The target is a MarR family winged helix-turn-helix transcriptional regulator from Actinomycetes. Its binding site is largely helical, with a nonpolar stretch at one end and a cluster of charged side chains at the other.

Target: MAQATKLPFGTALALAQRTLTAPLAAVLSTENLDMREWFTLNALGLRGSIRMEVITDLLATNGLDASAARNLVAGMENSGLIETRDSVVSLTQAGATRYTSLRERINQVTTRIFDQFDAERVETARSLLQEIADINPEDLTRRSVLAS

Starting minibinder, 94 residues: SRVEEIIEDARREMEDMLEDLLEEYGIEDEDARRKARRTAESMYFNFKKAVVLATFDDEDDDIEIIEELAEGYLDDGRDSVKRLLEYYLRERNQ

Co-folded model of the target and the binder:
């Protein structure tokens, strides 16, 4: 009964996040990749080349300290997926091919998921989440702390 | 708190399950073991973030929801680790 079970927004978001990330994790595992390796490949695929500190910052927001992040990057270099020159990281040719293949598989999965819903509803939800993501977290934290 | 107990209990259960899977699959390759542990750590991190979201706008923590999130974390972690170890077994059988 959808109406009888109206979850708080945060709870709904947490449960939806789990539902969406499960098939992503499954695809990545069959390719011997974890989520953080994928985040690194995806960032490079979208942006081309990125300074090392931007990658380590990305990995830090995903729970890896500096030592673990460097180990992950080194592992990806040893696997031939990425290369570093003058502190700038980029996909190798093999890495770019791997990224493109993974991107296509992942897009197919997400398309199957979202095609279950009305396209206008999906777009409305995406737009709202984008607006929330654009808020500066410090504005929210600072005001919330002062209010209490 | 009860939420903190659920989180810590789930973390320990994941750690035990990881070791059980490594033993079951007979994985001694250090690279495989390291990647499996990193996968479990990633799932734990995401689980903790989900708990923050689930407790953000509720006057009382919903323990049943937190337990559901913990069960999801354990199920998803088990599945992801198993797939990773199956990959290494295929490489070993090559």
């Amino acid at each position: 009964m959808a109406q009888a079970t109206k979850l708080p927004f945060g709870t709904a978001l947490a449960l939806a996040q789990r539902t969406l990330t499960a098939p992503l994790a499954a695809v990545l595992s069959t390719e011997n990749l974890d989520m953080r390796e994928w985040f690194t490949l995806n960032a490079l695929g979208l942006r081309g080349s990125i300074r090392m500190e931007v990658i380590t910052d990305l990995l830090a927001t995903n729970g890896l300290d500096a030592s673990a992040a460097r180990n992950l990057v080194a592992g990806m270099e040893n696997s031939g997926l990425i290369e570093t020159r003058d502190s700038v990281v980029s996909l190798t040719q093999a890495g770019a091919t791997r990224y493109t293949s993974l991107r296509e598989r992942i897009n197919q999965v997400t398309t199957r998921i979202f095609d279950q819903f009305d396209a206008e509803r999906v777009e409305t939800a995406r737009s709202l989440l984008q607006e929330i993501a654009d808020i500066n977290p410090e504005d929210l934290t600072r005001r919330s702390v002062l209010a209490s | 708190s009860r939420v903190e107990e659920i989180i810590e209990d789930a973390r320990r259960e994941m750690e035990d399950m990881l070791e059980d899977l490594l033993e079951e699959y007979g994985i001694e390759d250090e690279d495989a073991r390291r990647k499996a542990r990193r996968t479990a750590e990633s799932m734990y991190f995401n689980f903790k973030k989900a708990v923050v979201l689930a407790t953000f706008d509720d006057e009382d923590d919903d323990i049943e929801i937190i337990e559901e999130l913990a069960e999801g974390y354990l199920d998803d972690g088990r599945d992801s680790v198993k797939r990773l170890l199956e990959y290494y077994l295929r490489e070993r059988n090559q």

Every structure and binding outcome here is computed, not measured.

The binder docks through helices 2 and 3. Its L53, I65 and L69 cover the target's T11, L13, A14 and L15, while its K35, R38 and D76 pair with the target's charges. Each design is made from the baseline, the best sequence so far.

The first design carries K35→S/E41→D/I65→V/D76→E, and its predicted binding is on par with the baseline's. Binder positions 35 and 76 lose their salt bridges to target E37 and R18. In helix 3, however, V65 adds contact with target L15, and E76 rests against target A22 and A25. New packing may offset the lost charge pairs, and the baseline stays.

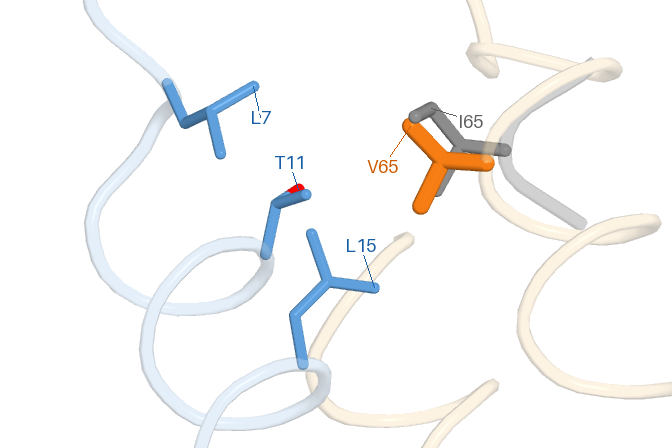
I65→V near target L7, T11 and L15, with the old side chain gray, the new one orange and target residues blue. These views use one predicted model apiece and draw its polar contacts as dashes; some don't hold up in repeat predictions, and the text doesn't count them.

Checked in silico, F45→H/E68→A/G72→E/S80→Y looks like a downgrade. Y80 in helix 3 spreads over the target and hydrogen bonds to the backbone of its L33 and M35. In helix 2, the smaller, more polar H45 keeps target N62 but loses G63. That loss may matter, though the contacts alone do not explain the decline.

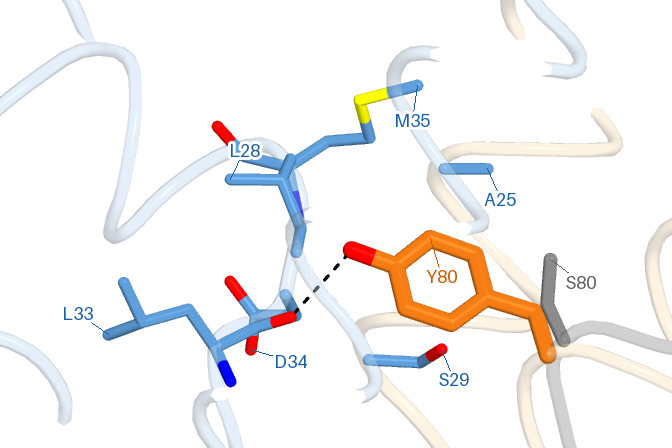
S80→Y near target A25, S29, L33, D34 and M35.

The G72→V/Y87→F/Y88→H variant is predicted to perform far worse, with no reliable docking. Both helix 3 tyrosines previously lay against target N32, and G72 sat close to target R18. Altered rings or a crowding valine could be responsible.

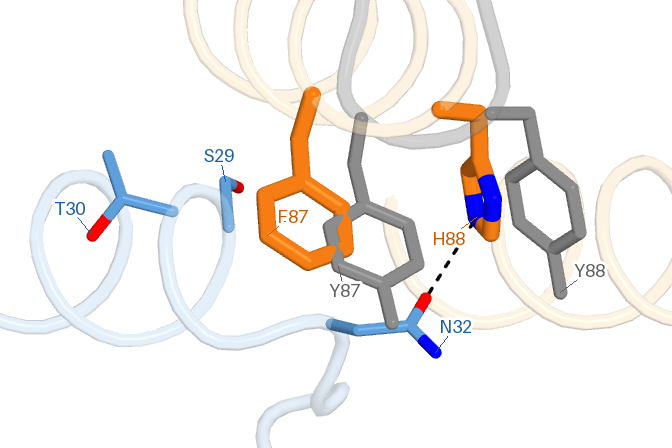
Y87→F/Y88→H near target S29, T30 and N32.

If you make S42→N/K49→Q/L53→I/G72→D, predicted binding stays about the same. N42 hydrogen bonds to target R36, and D72 forms a salt bridge with target R18. I53 in helix 2 still covers target L13 and A14, adding G10, while position 49 makes no lasting contact either way. The extra contacts bring no clear gain, so none of these changes is kept.

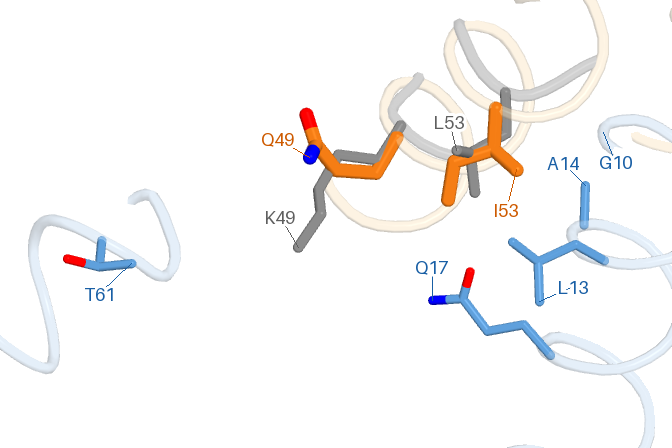
L53→I/K49→Q near target G10, L13, A14, Q17 and T61.

F45→Y/L53→R/R83→P seems to hurt binding badly in the model, which finds no convincing complex. Arginine puts a charge where leucine covered target L13 and A14. Proline probably distorts helix 3 where R83 met target A26 and S29. Either seems more disruptive than adding a hydroxyl to the ring beside target N62.

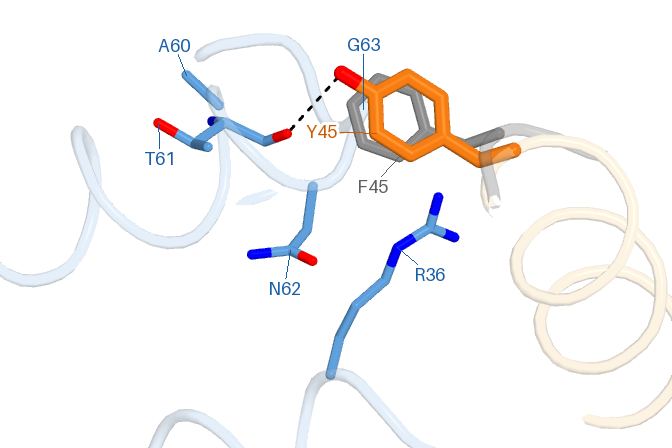
F45→Y near target R36, T61, N62 and G63.

Bearing K35→E/A54→E/D76→E, the binder is expected to bind far less strongly, and its placement becomes uncertain. Serine at 35 and glutamate at 76 were tolerated in the first design. A negative charge at 35, though, may repel target E37, the lysine's former partner. E54 also adds bulk where the binder's backbone hydrogen bonded to target T11.

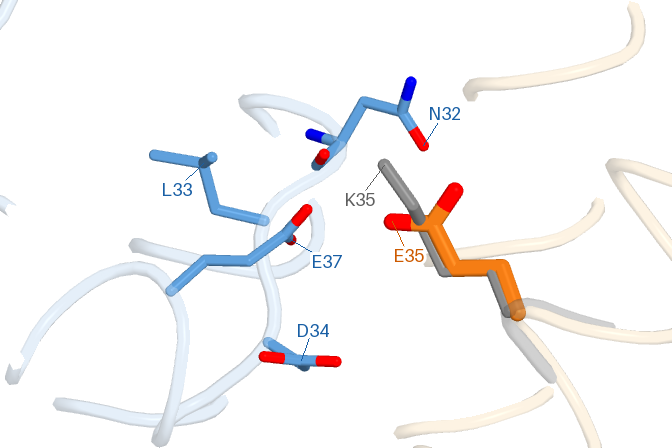
K35→E laid onto the baseline's pose, near target N32, D34 and E37.

Next comes R38→H/D58→F/D76→Y, whose computed binding is far weaker, without a dependable pose. R38 in helix 2 paired with target D34 and E37, a job that short, mostly neutral histidine suits poorly. Y76 also gives up the charge pair with target R18, and F58 puts a ring in a loop that only grazed target P8.

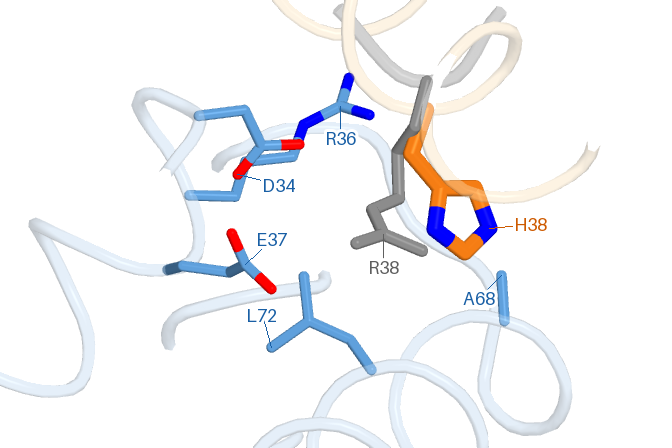
R38→H near target D34, E37 and L72.

In silico, G26→D/L53→I/G72→D/L84→Q looks like a large step down, with no settled binding mode. I53 and D72 were tolerated together earlier, so suspicion falls on the other two changes. Q84 makes a helix 3 contact with target N32 polar, while D26 may strain a binder loop that had no steady hold on the target.

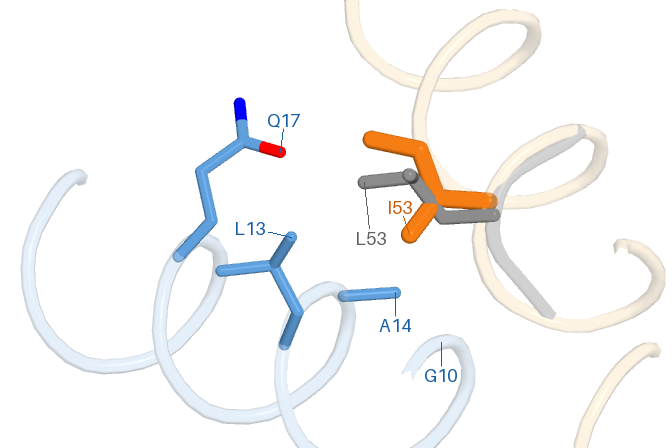
L53→I near target G10, L13, A14 and Q17.

Against the target, L53→E/G72→S/D76→R performs far worse in prediction and fails to dock convincingly. E53 brings a charge to the nonpolar target L13 and A14, and R76 faces target R18 with a like charge. Both are plausible causes, and serine at 72 cannot be judged separately.

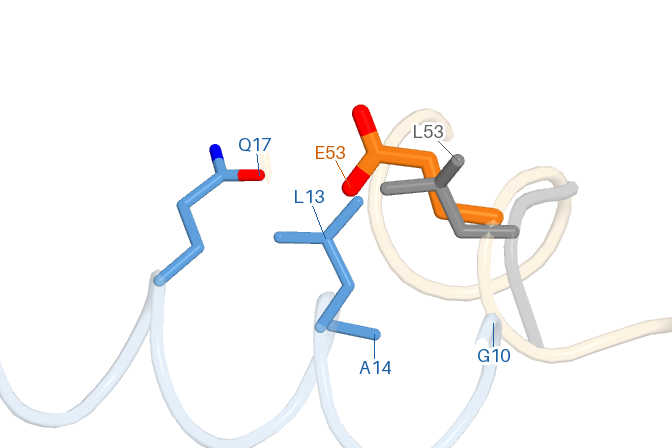
L53→E laid onto the baseline's pose, near target G10, L13, A14 and Q17.

Make E59→V/G77→A/L84→M, and predicted binding goes up. Flexible M84 keeps the leucine's contact with target N32 and also reaches S29. Neither V59 in the loop nor A77 touches the target steadily, although alanine may stabilize helix 3. Along that helix, I65 gains target L15, and G72 and Y73 engage target R18. All three changes enter the new baseline and share the credit.

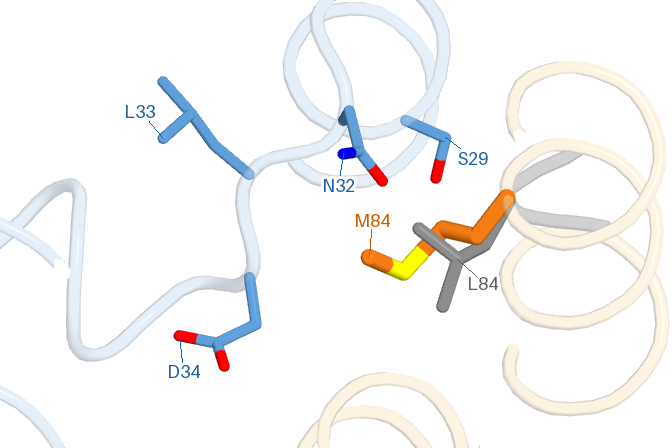
L84→M near target S29, N32, L33 and D34.

T39→E/F45→T/A54→Q/S80→T appears very damaging to modelled binding, leaving no trustworthy pose. Threonine removes the ring that lay across target T61, N62 and G63. E39 brings an acid near target D34, and Q54 may crowd target T11. Position 80 had only a light touch on the target to lose.

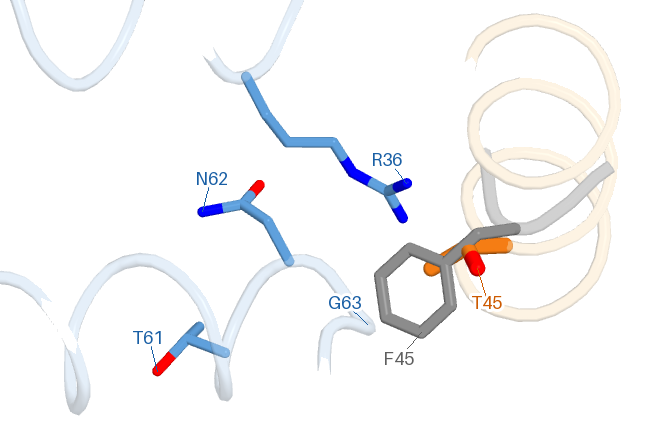
F45→T near target R36, T61, N62 and G63.

With K35→Q/S42→N/I65→Y/Y87→E, the binder is predicted to bind much less strongly and finds no clear placement. N42 and the loss of the lysine were each tolerated before. Likelier culprits are the bulky Y65, where isoleucine fitted against target T11 and L15, and E87, which removes a ring from target N32.

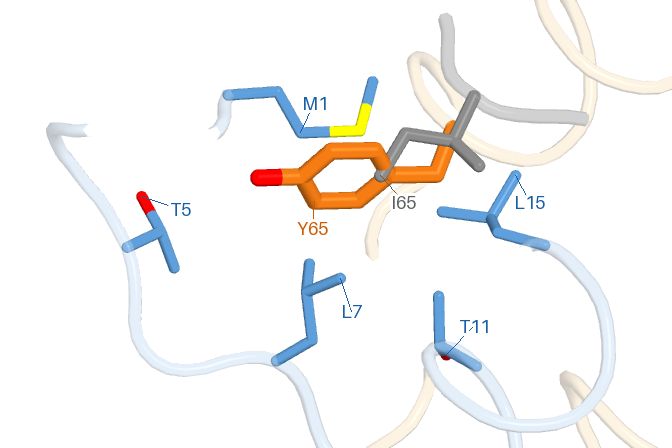
I65→Y near target L7, T11 and L15.

For E41→N/A50→P/D58→I, computed binding is weaker than the baseline's. N41 hydrogen bonds to target R36, and P50 meets target A14 and Q17. Yet L53 loses target L13 and A14, and A54 loses its hydrogen bond to target T11. Proline probably bends the end of helix 2 away from this patch.

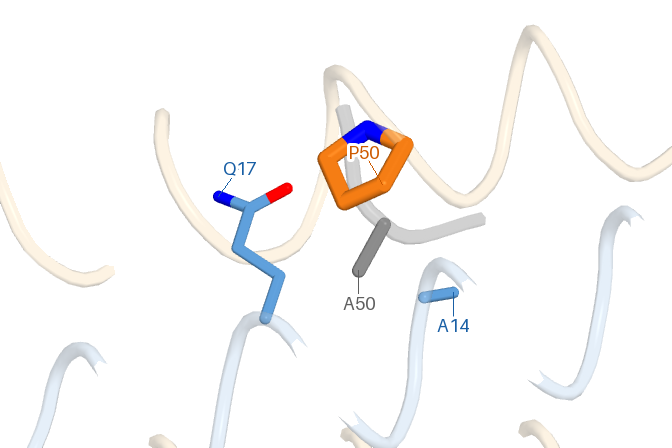
A50→P near target A14 and Q17.

Modelling K49→Q/I65→Y/D76→E/M84→E suggests a major downgrade. Y65 exchanges target L15 for L7, and E76 again loses the salt bridge to target R18. E84 replaces methionine's packing on target S29 and N32 with a negative charge near target D34, which probably repels it.

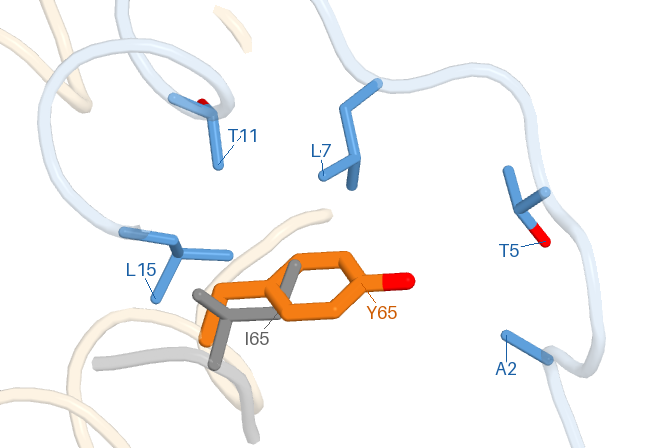
I65→Y near target L7, T11 and L15.

The E41→D/F45→Y/N46→Q/E91→R variant is predicted to perform far better. D41 forms a salt bridge with target R36, which glutamate only brushed. Y45 keeps the ring against target N62 and G63 and hydrogen bonds to the backbone of target T61. Q46, previously a marginal contact, packs against target M35 and makes a backbone hydrogen bond with target Q17. Nearby, K49 gains a hydrogen bond to target N62, while R91 has no steady partner.

Helix 2 seems better seated overall. D41 and Y45 each appeared earlier in designs that brought no gain, so the credit goes to the combination, which becomes the baseline.

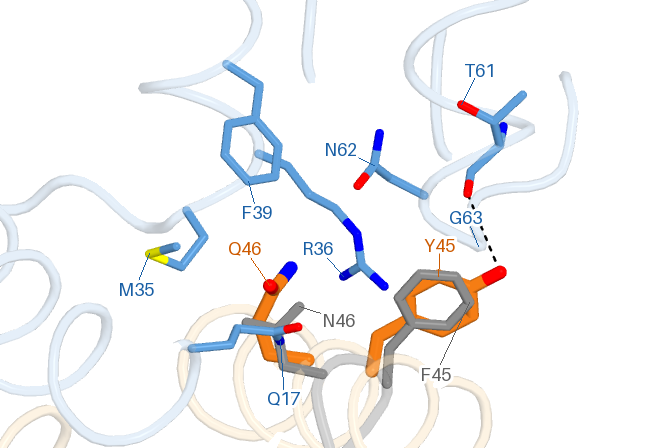
F45→Y/N46→Q near target Q17, M35, R36, T61, N62 and G63.

If you make L53→Y/D57→Y/R83→A, expected binding goes down. Y53 still covers target L13 and A14, but Y57 in the loop loses aspartate's hydrogen bonds to the backbone of target F9 and G10. A83 keeps target S29 but no longer reaches A26, and K49 lets go of target N62. These losses probably add up.

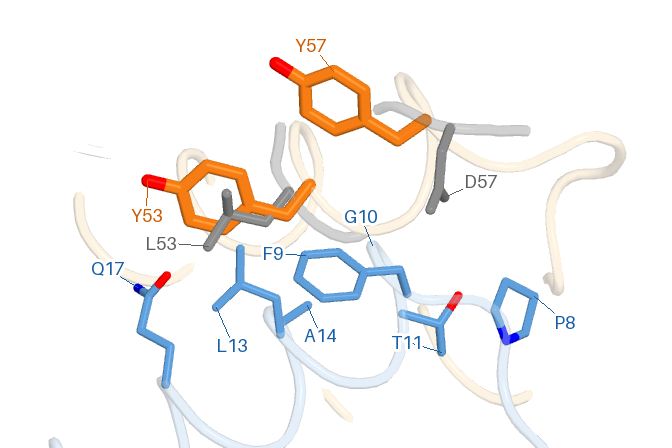
L53→Y/D57→Y near target F9, G10, L13 and A14.

The best design therefore combines E59→V/G77→A/L84→M with E41→D/F45→Y/N46→Q/E91→R, and is predicted to bind far better than the starting sequence.

Final binder: SRVEEIIEDARREMEDMLEDLLEEYGIEDEDARRKARRTADSMYYQFKKAVVLATFDDVDDDIEIIEELAEGYLDDARDSVKRMLEYYLRRRNQ

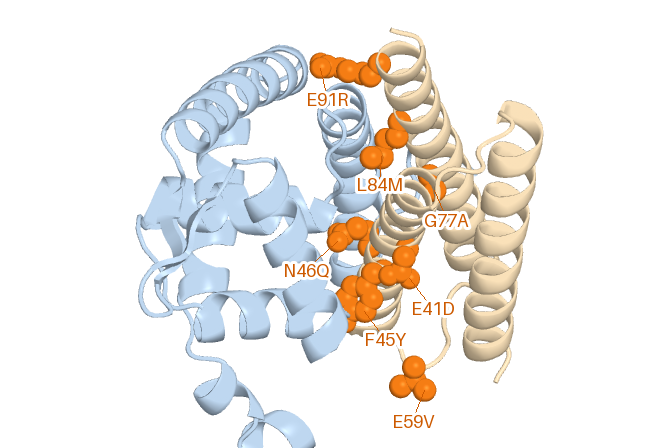
The final complex, with the target pale blue, the binder pale orange and side chains that differ from the start as orange spheres.

Against this target, the predictions favor aliphatic side chains at binder positions 53, 65 and 69 over the target's T11 to L15 stretch, with a small residue at 54 and aspartate at 57 to meet the target backbone. They favor complementary charges: binder R38 and K35 facing target D34 and E37, D41 facing target R36, and D76 facing target R18, though the pairs at 35 and 76 can be traded away. Binder Y45 suits the target's T61 to G63, Q46 suits its M35, and R83, M84 and Y87 cover its A26, S29 and N32.

They disfavor designs with a charge at 53, bulk at 54 or 65, a smaller side chain at 45, like charges at 35, 76 or 84, or proline within the contacting helices. Since the changes always came in groups, each of these preferences is an inference.